# Swapping residues in a nanobody against an SMI1-KNR4 cell-wall protein

The target, an SMI1-KNR4 cell-wall protein from Lentzea: MDLVDTWRALLGDVGKPAPQVDWAAVEAELGTALPADYRVLAENYPGLDIGQFLSVFHPVSSGPDEFSLREFAEQTLGNLRKLREDVPGLIPHPLHPEPGGVLPWGVTDNNDFLCWLRKGEPDEWPVVVTSVHEWWVHEGNMQSFLVGVLKREIVCPLFPDDFPDEDVVVESV

The starting nanobody, numbered sequentially along its chain: QVQLVETGGGLVQPGGSLRLSCTASGFTLVILDTTWYRQAPGKQRELVAVIRAFNGRTNYTDSVRGRFTISRDNTKNMVYLQMNSLKPEDTAVYYCNVPNLGSWGQGTQVTVSS

Co-folded model of the target and the binder:
């Protein structure tokens, strides 16, 4: 099953078209290429709210109350840098744009951050989930993480026991 | 730890209004889910309102729905709680918090008395 078929089977129809993405501009502004699974997601879906808990940011914001991927990542990294300065040893990974740094792409209602760990080629980047006091690595890409979590095939220890519901709702922004 | 500052409390008559404010110095608050709680004397702290980081969607406990409005101003890095049609049962210390990252501040006292 290819990337788009897997996303469609997992997420369904959210009733809103994906904004067009200028990938050259997005990747230049972030200073890195992005994984194919995320690019296919963003070409087919807007920003997502999964089960009213897990948010996935899109490269193009829909309005003043929505952050783009870049805006969310920059603000989150700024906060993480401040925490790293204030509490040495708290952050066990480099922070983008540092080599091998985490690059945030999502957040939960508990303020867990979902990040790529930029080790190796973009398509091989694992996912890191963090509440900052806890850090957990999924040894797979973003699509395998979301499939695994939403089908209850993997357990993210930072997520509550009741996520996802059996009939999880995926909504657009 | 992130230090949050609540302001805007006071003494008002029933039916009155107040606007509470929440901010954090040197920390971007508005990219995070922000929650207002309240605690009346001798009672447990209870959730009042939530604003979601991603899409700005809001949720309220039943006793305040239709009377209170949570909002944010991204340019000012502020989260607000507009409280209208205040009742004596709204009397409490009000706190804002950012789950996982924030520490509880001193809060701001709201007193609704005839």
């Amino acid at each position: 099953m290819d990337l788009v078929d897997t996303w469609r089977a997992l997420l369904g129809d959210v009733g809103k078209p994906a904004p067009q993405v200028d990938w050259a501009a997005v990747e230049a502004e972030l200073g890195t290429a992005l994984p194919a699974d995320y690019r296919v997601l963003a070409e087919n879906y807007p920003g997502l709210d999964i089960g009213q808990f897990l948010s996935v940011f899109h490269p193009v914001s829909s309005g003043p109350d929505e952050f783009s991927l870049r805006e969310f990542a920059e603000q989150t990294l700024g906060n993480l840098r401040k925490l790293r300065e204030d509490v040495p040893g708290l952050i066990p990974h480099p922070l983008h744009p540092e080599p091998g740094g985490v690059l945030p792409w999502g957040v939960t209602d508990n303020n867990d951050f979902l990040c790529w760990l930029r080790k190796g080629e973009p398509d091989e980047w694992p996912v890191v989930v963090t509440s900052v006091h806890e850090w957990w690595v999924h040894e797979g890409n973003m699509q395998s993480f979301l499939v695994g979590v939403l089908k209850r095939e993997i357990v993210c220890p930072l997520f509550p026991d009741d996520f996802p519901d059996e009939d999880v709702v995926v909504e657009s922004v | 730890q992130v230090q949050l500052v609540e302001t805007g409390g006071g003494l008002v008559q029933p039916g009155g209004s107040l606007r509470l404010s929440c901010t954090a110095s040197g920390f971007t608050l508005v990219i995070l889910d922000t929650t207002w709680y309240r605690q009346a004397p001798g009672k447990q702290r209870e959730l009042v309102a939530v604003i979601r980081a991603f899409n700005g969607r809001t949720n309220y406990t039943d006793s305040v729905r239709g009377r209170f409005t949570i909002s944010r101003d991204n340019t000012k890095n502020m989260v607000y709680l507009q409280m209208n049609s205040l009742k004596p049962e709204d009397t409490a210390v009000y706190y804002c918090n950012v789950p996982n990252l924030g520490s509880w501040g001193q809060g701001t006292q709201v007193t609704v008395s005839s």

Every structure and binding outcome here is a prediction, and nothing has been measured.

## CDR2 and its surroundings

Q: In the starting template, binder Gly26 grazes target Lys82, Phe54 lies against a patch including target Leu48, Phe57 and Val173, and Arg57 pairs with target Asp49 and Glu171. How would G26V, F54G and R57W together change the interaction?

A: They would greatly weaken predicted binding, so the template stays. The mutant has no reliable pose. Lost packing and salt bridges may both contribute, but no single swap can be blamed.

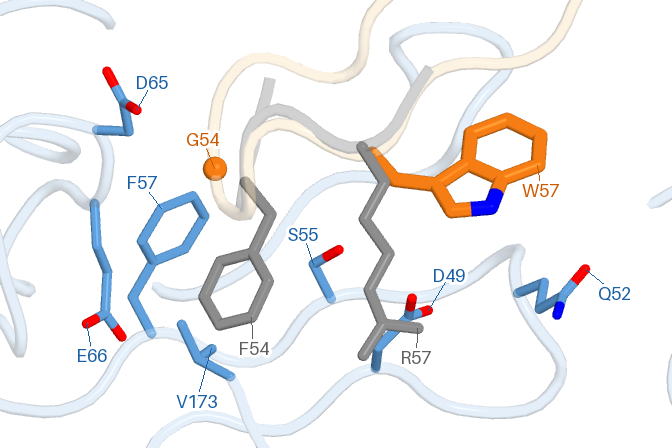
F54G and R57W on the template's pose near target Asp49, Phe57 and Val173, with old side chains gray, new ones orange and target residues blue. Only one of the repeated predictions is pictured each time, with dashes for its possible hydrogen bonds; a bond that most other predictions lack is treated as absent in the text.

Q: Binder Asn55 hydrogen-bonds to target Asp49. Where does N55D stand relative to the template?

A: Far ahead in predicted binding, and it becomes the template. Asp55 rests against target Val173, while binder Arg52 leaves target Gln52. These contacts do not explain so large a gain.

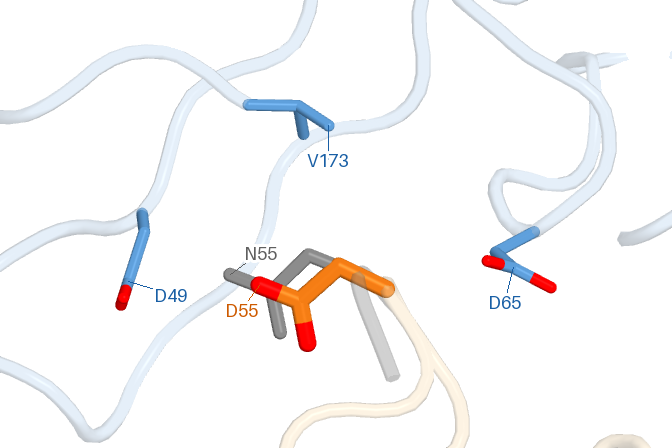
N55D with target Asp49, Asp65 and Val173.

Q: Binder Arg52 now forms salt bridges with target Asp49 and Asp109 and hydrogen-bonds to target Ser55. Would R52G give me a better binder?

A: No, a much worse one is predicted, with no dependable pose. Glycine has no side chain to reach these polar partners, which probably explains the loss.

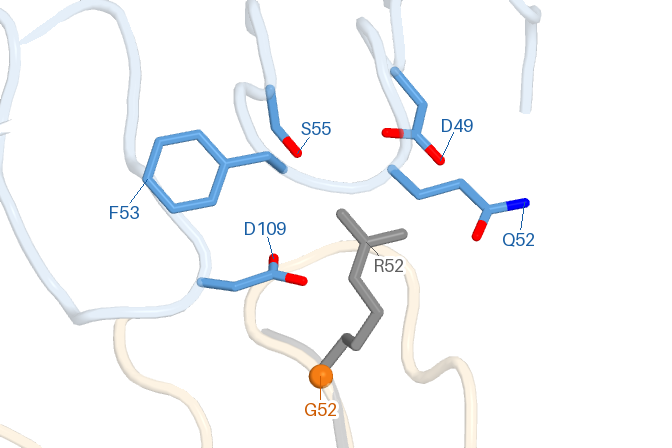
R52G on the template's pose, near target Asp49, Ser55 and Asp109.

## Around target Phe113 and Asp109

Q: In CDR3, binder Leu101 sits against target Phe113 and Val132. Does L101E weaken or strengthen the association?

A: It sharply weakens the predicted association, and no convincing pose emerges. A carboxylate gives up favorable contact with water when buried, so it likely suits this hydrophobic patch poorly.

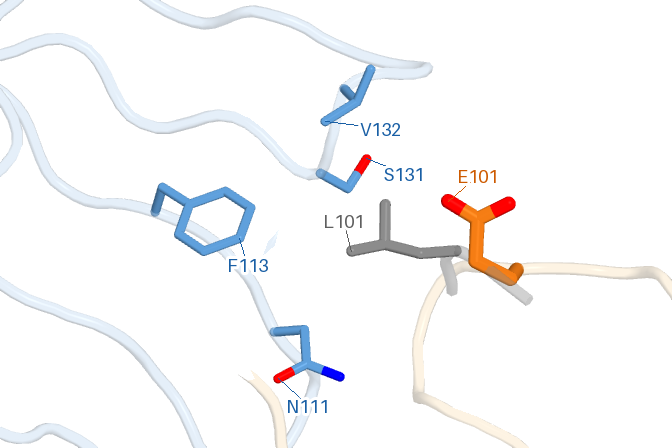
L101E on the template's pose, near target Phe113 and Val132.

Q: In CDR1, binder Leu32 contacts target Asn111 and Phe113. How would L32G change the interaction?

A: It would weaken predicted binding greatly. Gly32 only brushes target Asn111, and binder Phe27 and Pro99 lose contacts too. Binder Ile31 picks up target Phe113, but apparently cannot replace the leucine's packing.

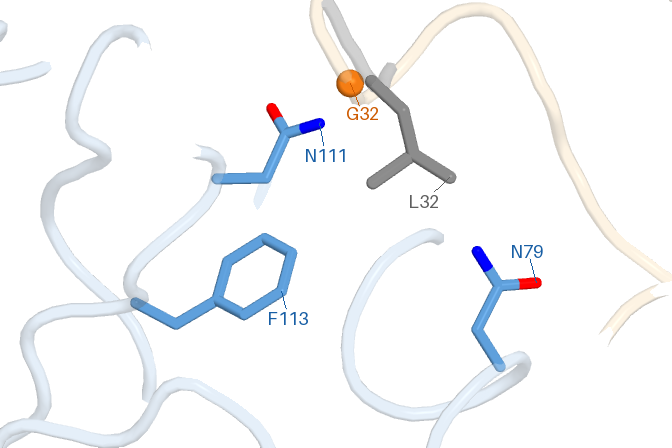
L32G with target Asn79, Asn111 and Phe113.

Q: Binder Ile31 touches target Phe67 and Gln75. Binder Asp33 bonds through its backbone to target Asn111 and sits near the like charge of target Asp109, one of binder Arg52's partners. Where does a mutant with I31W, D33T and R52H stand?

A: Ahead in predicted binding, so all three swaps enter the template. Trp31 meets target Asp65 and Phe67. Thr33 hydrogen-bonds to the backbone of target Asp109, His52 bonds to that residue too, and binder Arg57 gains a salt bridge with it. Relief of charge repulsion is a plausible reason, though no swap is isolated.

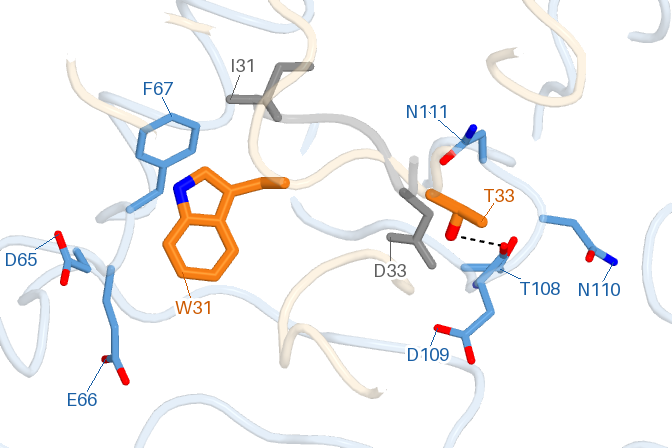
I31W and D33T with target Asp65, Phe67, Asp109 and Asn111.

Q: Binder Leu32 lies against target Asn111 and Phe113, while Thr33 and His52 both bond to target Asp109. Would L32F, T33N and H52R together give me a better binder?

A: No, the prediction is far worse and yields no trustworthy pose. Earlier templates accommodate Arg52, so crowding by Phe32 or a poor fit of Asn33 seems likelier, but the effects cannot be separated.

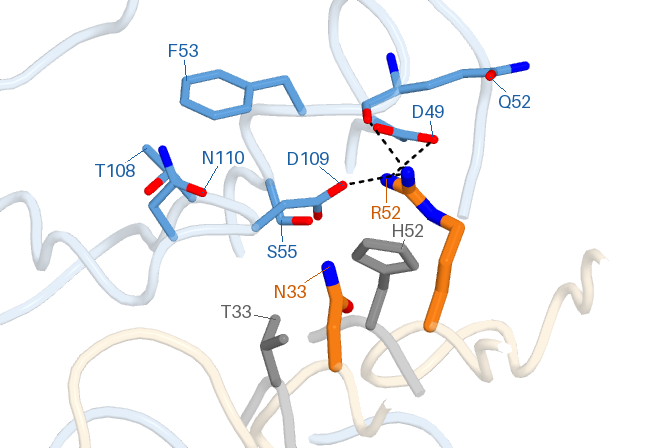
T33N and H52R with target Asp49, Ser55 and Asp109.

## Beside target Phe57 and Phe67

Q: Binder Phe54 currently touches target Ser55, Phe57 and Val173. Does F54S weaken or strengthen the association?

A: Neither, by prediction, and the template keeps Phe54. Ser54 still touches target Phe57 and hydrogen-bonds to target Ser55. That bond may offset the lost packing, so the ring appears dispensable here.

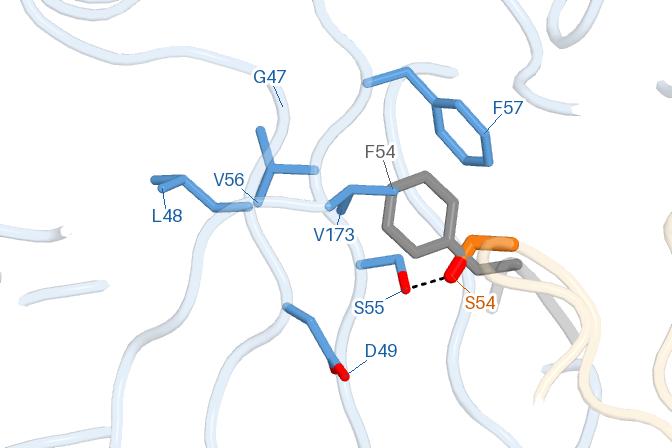
F54S with target Ser55, Phe57 and Val173.

Q: Binder Trp31 rests on target Asp65 and Phe67. How would W31I change the interaction?

A: It would strengthen predicted binding, and this mutant becomes the template. Ile31 contacts target Phe67 and Gln75, and binder Arg72 bonds to the backbone of target Asp65, although Thr33 loses its bond to target Asp109. The smaller side chain probably fits better, suggesting that the earlier triple mutant's gain comes from D33T, R52H or both.

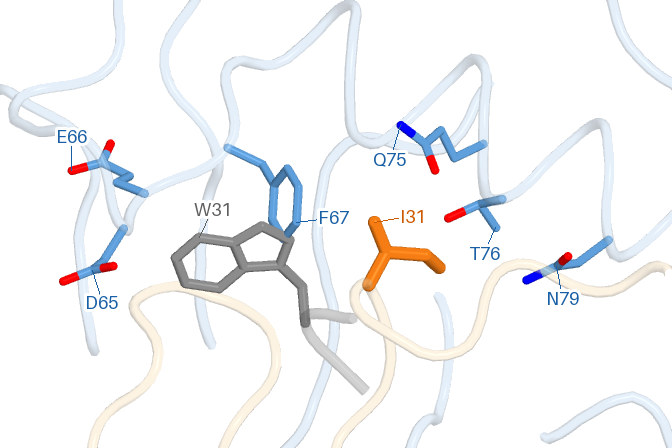
W31I with target Asp65, Phe67 and Gln75.

## CDR3 and CDR1

Q: Binder Asn100 hydrogen-bonds to target Asp112 and the backbone of target Asn110, and touches target Ser131. Where does N100Y stand relative to the template?

A: Far behind in predicted binding. Tyr100 lies against target Asn111, Phe113 and Val132, and its backbone bonds to target His133. These contacts apparently cannot repay the loss of both original hydrogen bonds.

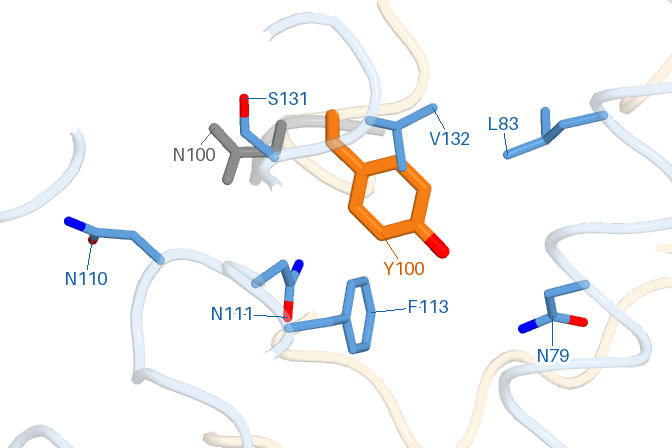
N100Y with target Asn110, Asn111, Phe113 and Val132.

Q: Binder Phe27 covers target Asn79, Lys82 and Leu83, Thr28 hydrogen-bonds to target Gln75, and Leu32 meets target Asn111 and Phe113. Would F27M, T28A and L32N together give me a better binder?

A: No, a far worse one is expected. Met27 loses target Lys82, Ala28 cannot make the side-chain bond, and Asn32 only skims the surface. Losing Leu32 may be enough, given the glycine result, but all three could contribute.

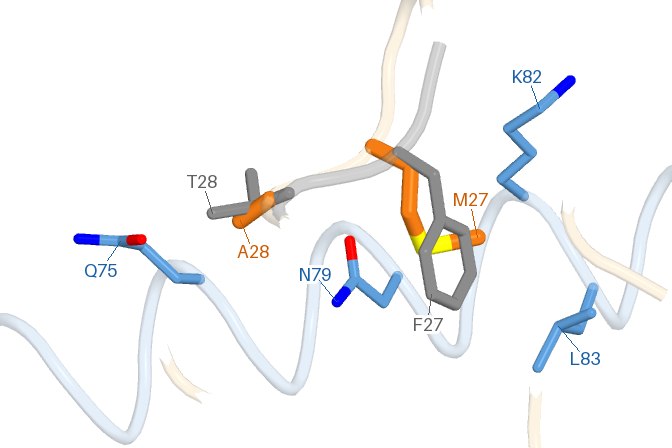
F27M and T28A with target Gln75, Asn79, Lys82 and Leu83.

Q: Binder Gly26 grazes target Lys82, Pro99 touches target Asn110 and bonds through its backbone to target Asn111, and Asn100 bonds to target Asn110 and Asp112. Do G26V, P99V and N100Y together weaken or strengthen the association?

A: They weaken it greatly in the prediction. Both valines make only glancing contact, Tyr100 touches just target Asn110, and binder Leu101 leaves its hydrophobic patch. N100Y is damaging alone, so the valines' share is unclear.

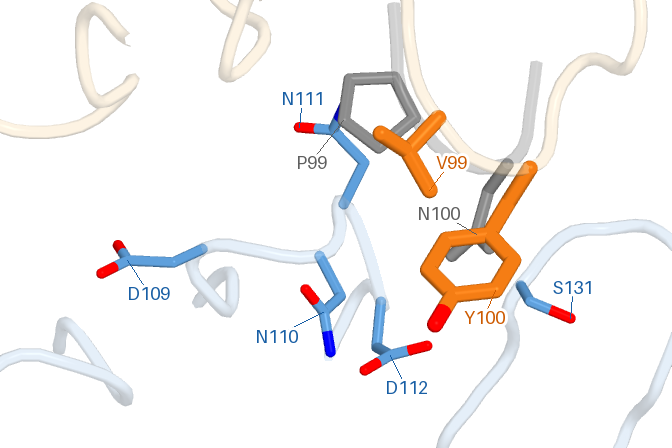
P99V and N100Y with target Asn110, Asn111 and Asp112.

## The acidic surface and the loops around it

Q: Binder Arg57 forms salt bridges with target Asp49 and Asp109. How would R57K change the interaction?

A: It likely wouldn't change predicted binding, and Arg57 stays. Lys57 pairs only with target Asp49, and binder Thr28 loses its bond to target Gln75. A positive charge with one acidic partner seems sufficient.

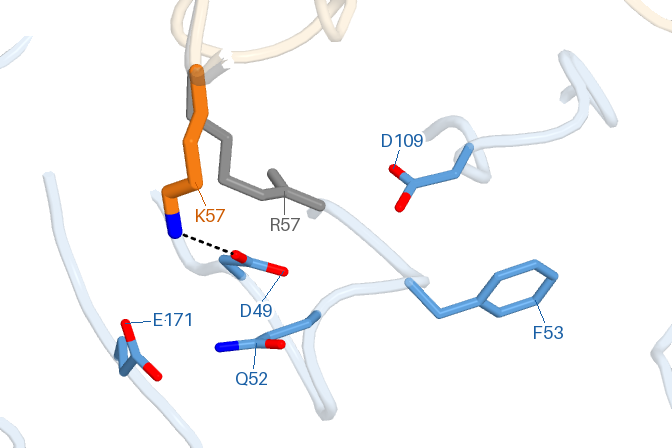
R57K with target Asp49, Asp109 and Glu171.

Q: Binder Gly26 lightly touches target Lys82, Ile31 contacts target Phe67 and Gln75, and Asp55 rests on target Val173. Where does a mutant with G26D, I31P and D55W stand?

A: Behind the template in predicted binding. Asp26 meets target Lys82 and Trp55 adds contact with target Asp49, but Pro31 and binder Thr28 both give up interactions with target Gln75. Proline may distort CDR1, or losing Asp55 may be costly, and this mutant cannot tell us which.

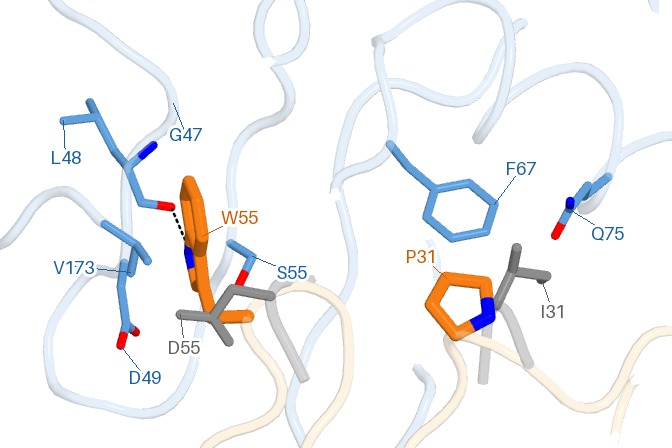
I31P and D55W with target Asp49, Phe67, Gln75 and Val173.

Q: Binder Asn100 holds target Asn110 and Asp112 through hydrogen bonds. Would N100I give me a better binder?

A: No, a worse one is predicted. Like tyrosine, isoleucine settles against target Phe113 and Val132, with a backbone bond to target His133. Binder Pro99 also loses its hold on target Asn110 and Asn111. Both swaps suggest that asparagine's compact amide anchors this loop.

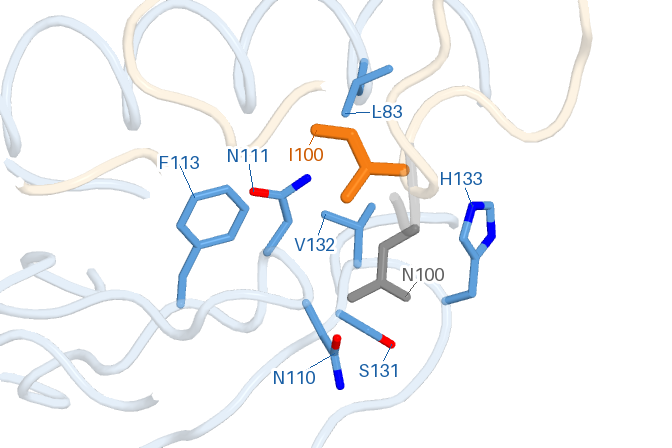
N100I with target Asn110, Phe113, Val132 and His133.

Q: Binder Pro99 touches target Asn110 and makes a backbone bond to target Asn111. Does P99Q weaken or strengthen the association?

A: It is predicted to do neither, so Pro99 remains. Gln99 keeps both contacts and adds a hydrogen bond to target Asn110. That bond may be worth little, since it competes with water.

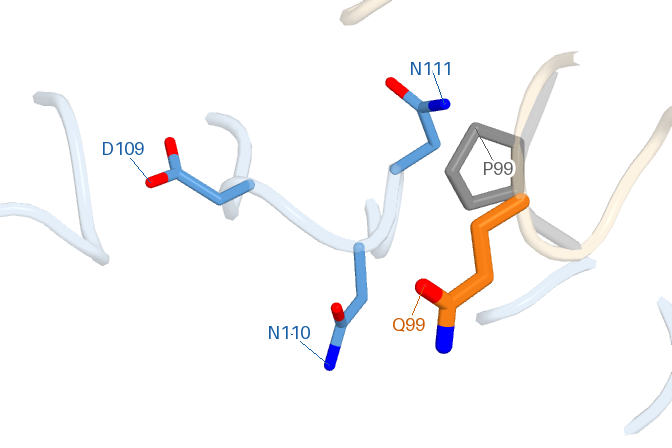
P99Q with target Asp109, Asn110 and Asn111.

## What this target wants

The best design carries D33T, R52H and N55D. It has a confidently modelled interface and is predicted to bind far better than the starting nanobody.

Its sequence: QVQLVETGGGLVQPGGSLRLSCTASGFTLVILTTTWYRQAPGKQRELVAVIHAFDGRTNYTDSVRGRFTISRDNTKNMVYLQMNSLKPEDTAVYYCNVPNLGSWGQGTQVTVSS

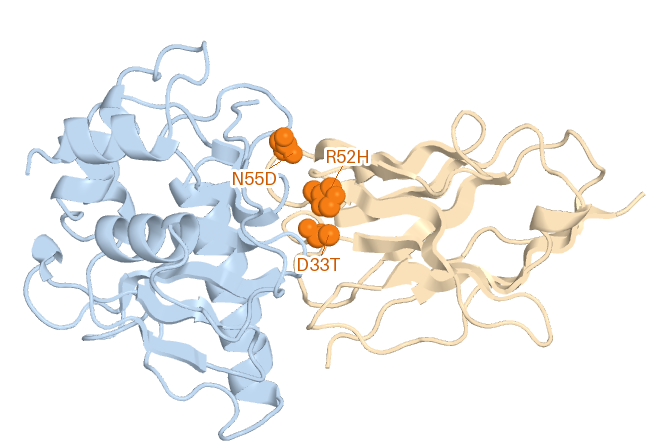
The whole complex, with the target pale blue, the binder pale orange and side chains that differ from the start as orange spheres.

The predictions favor leucines at binder positions 32 and 101, both against target Phe113, and isoleucine over tryptophan at 31, beside target Phe67. They favor Asn100 for its hydrogen bonds to target Asn110 and Asp112. Binder Phe27 and Thr28 contact the target helix bearing Gln75 and Asn79, though neither is tested alone.

Around target Asp49 and Asp109, the predictions favor neutral, polar Thr33 and His52 as a pair, with arginine or lysine at binder position 57. They also favor Asp55, for unclear reasons, so acidic residues should not be ruled out everywhere. Binder position 54 tolerates serine, and 99 tolerates glutamine.

The predictions argue against glycine at binder positions 32 or 52, a negative charge at 101, and trading Asn100's hydrogen bonds for hydrophobic bulk.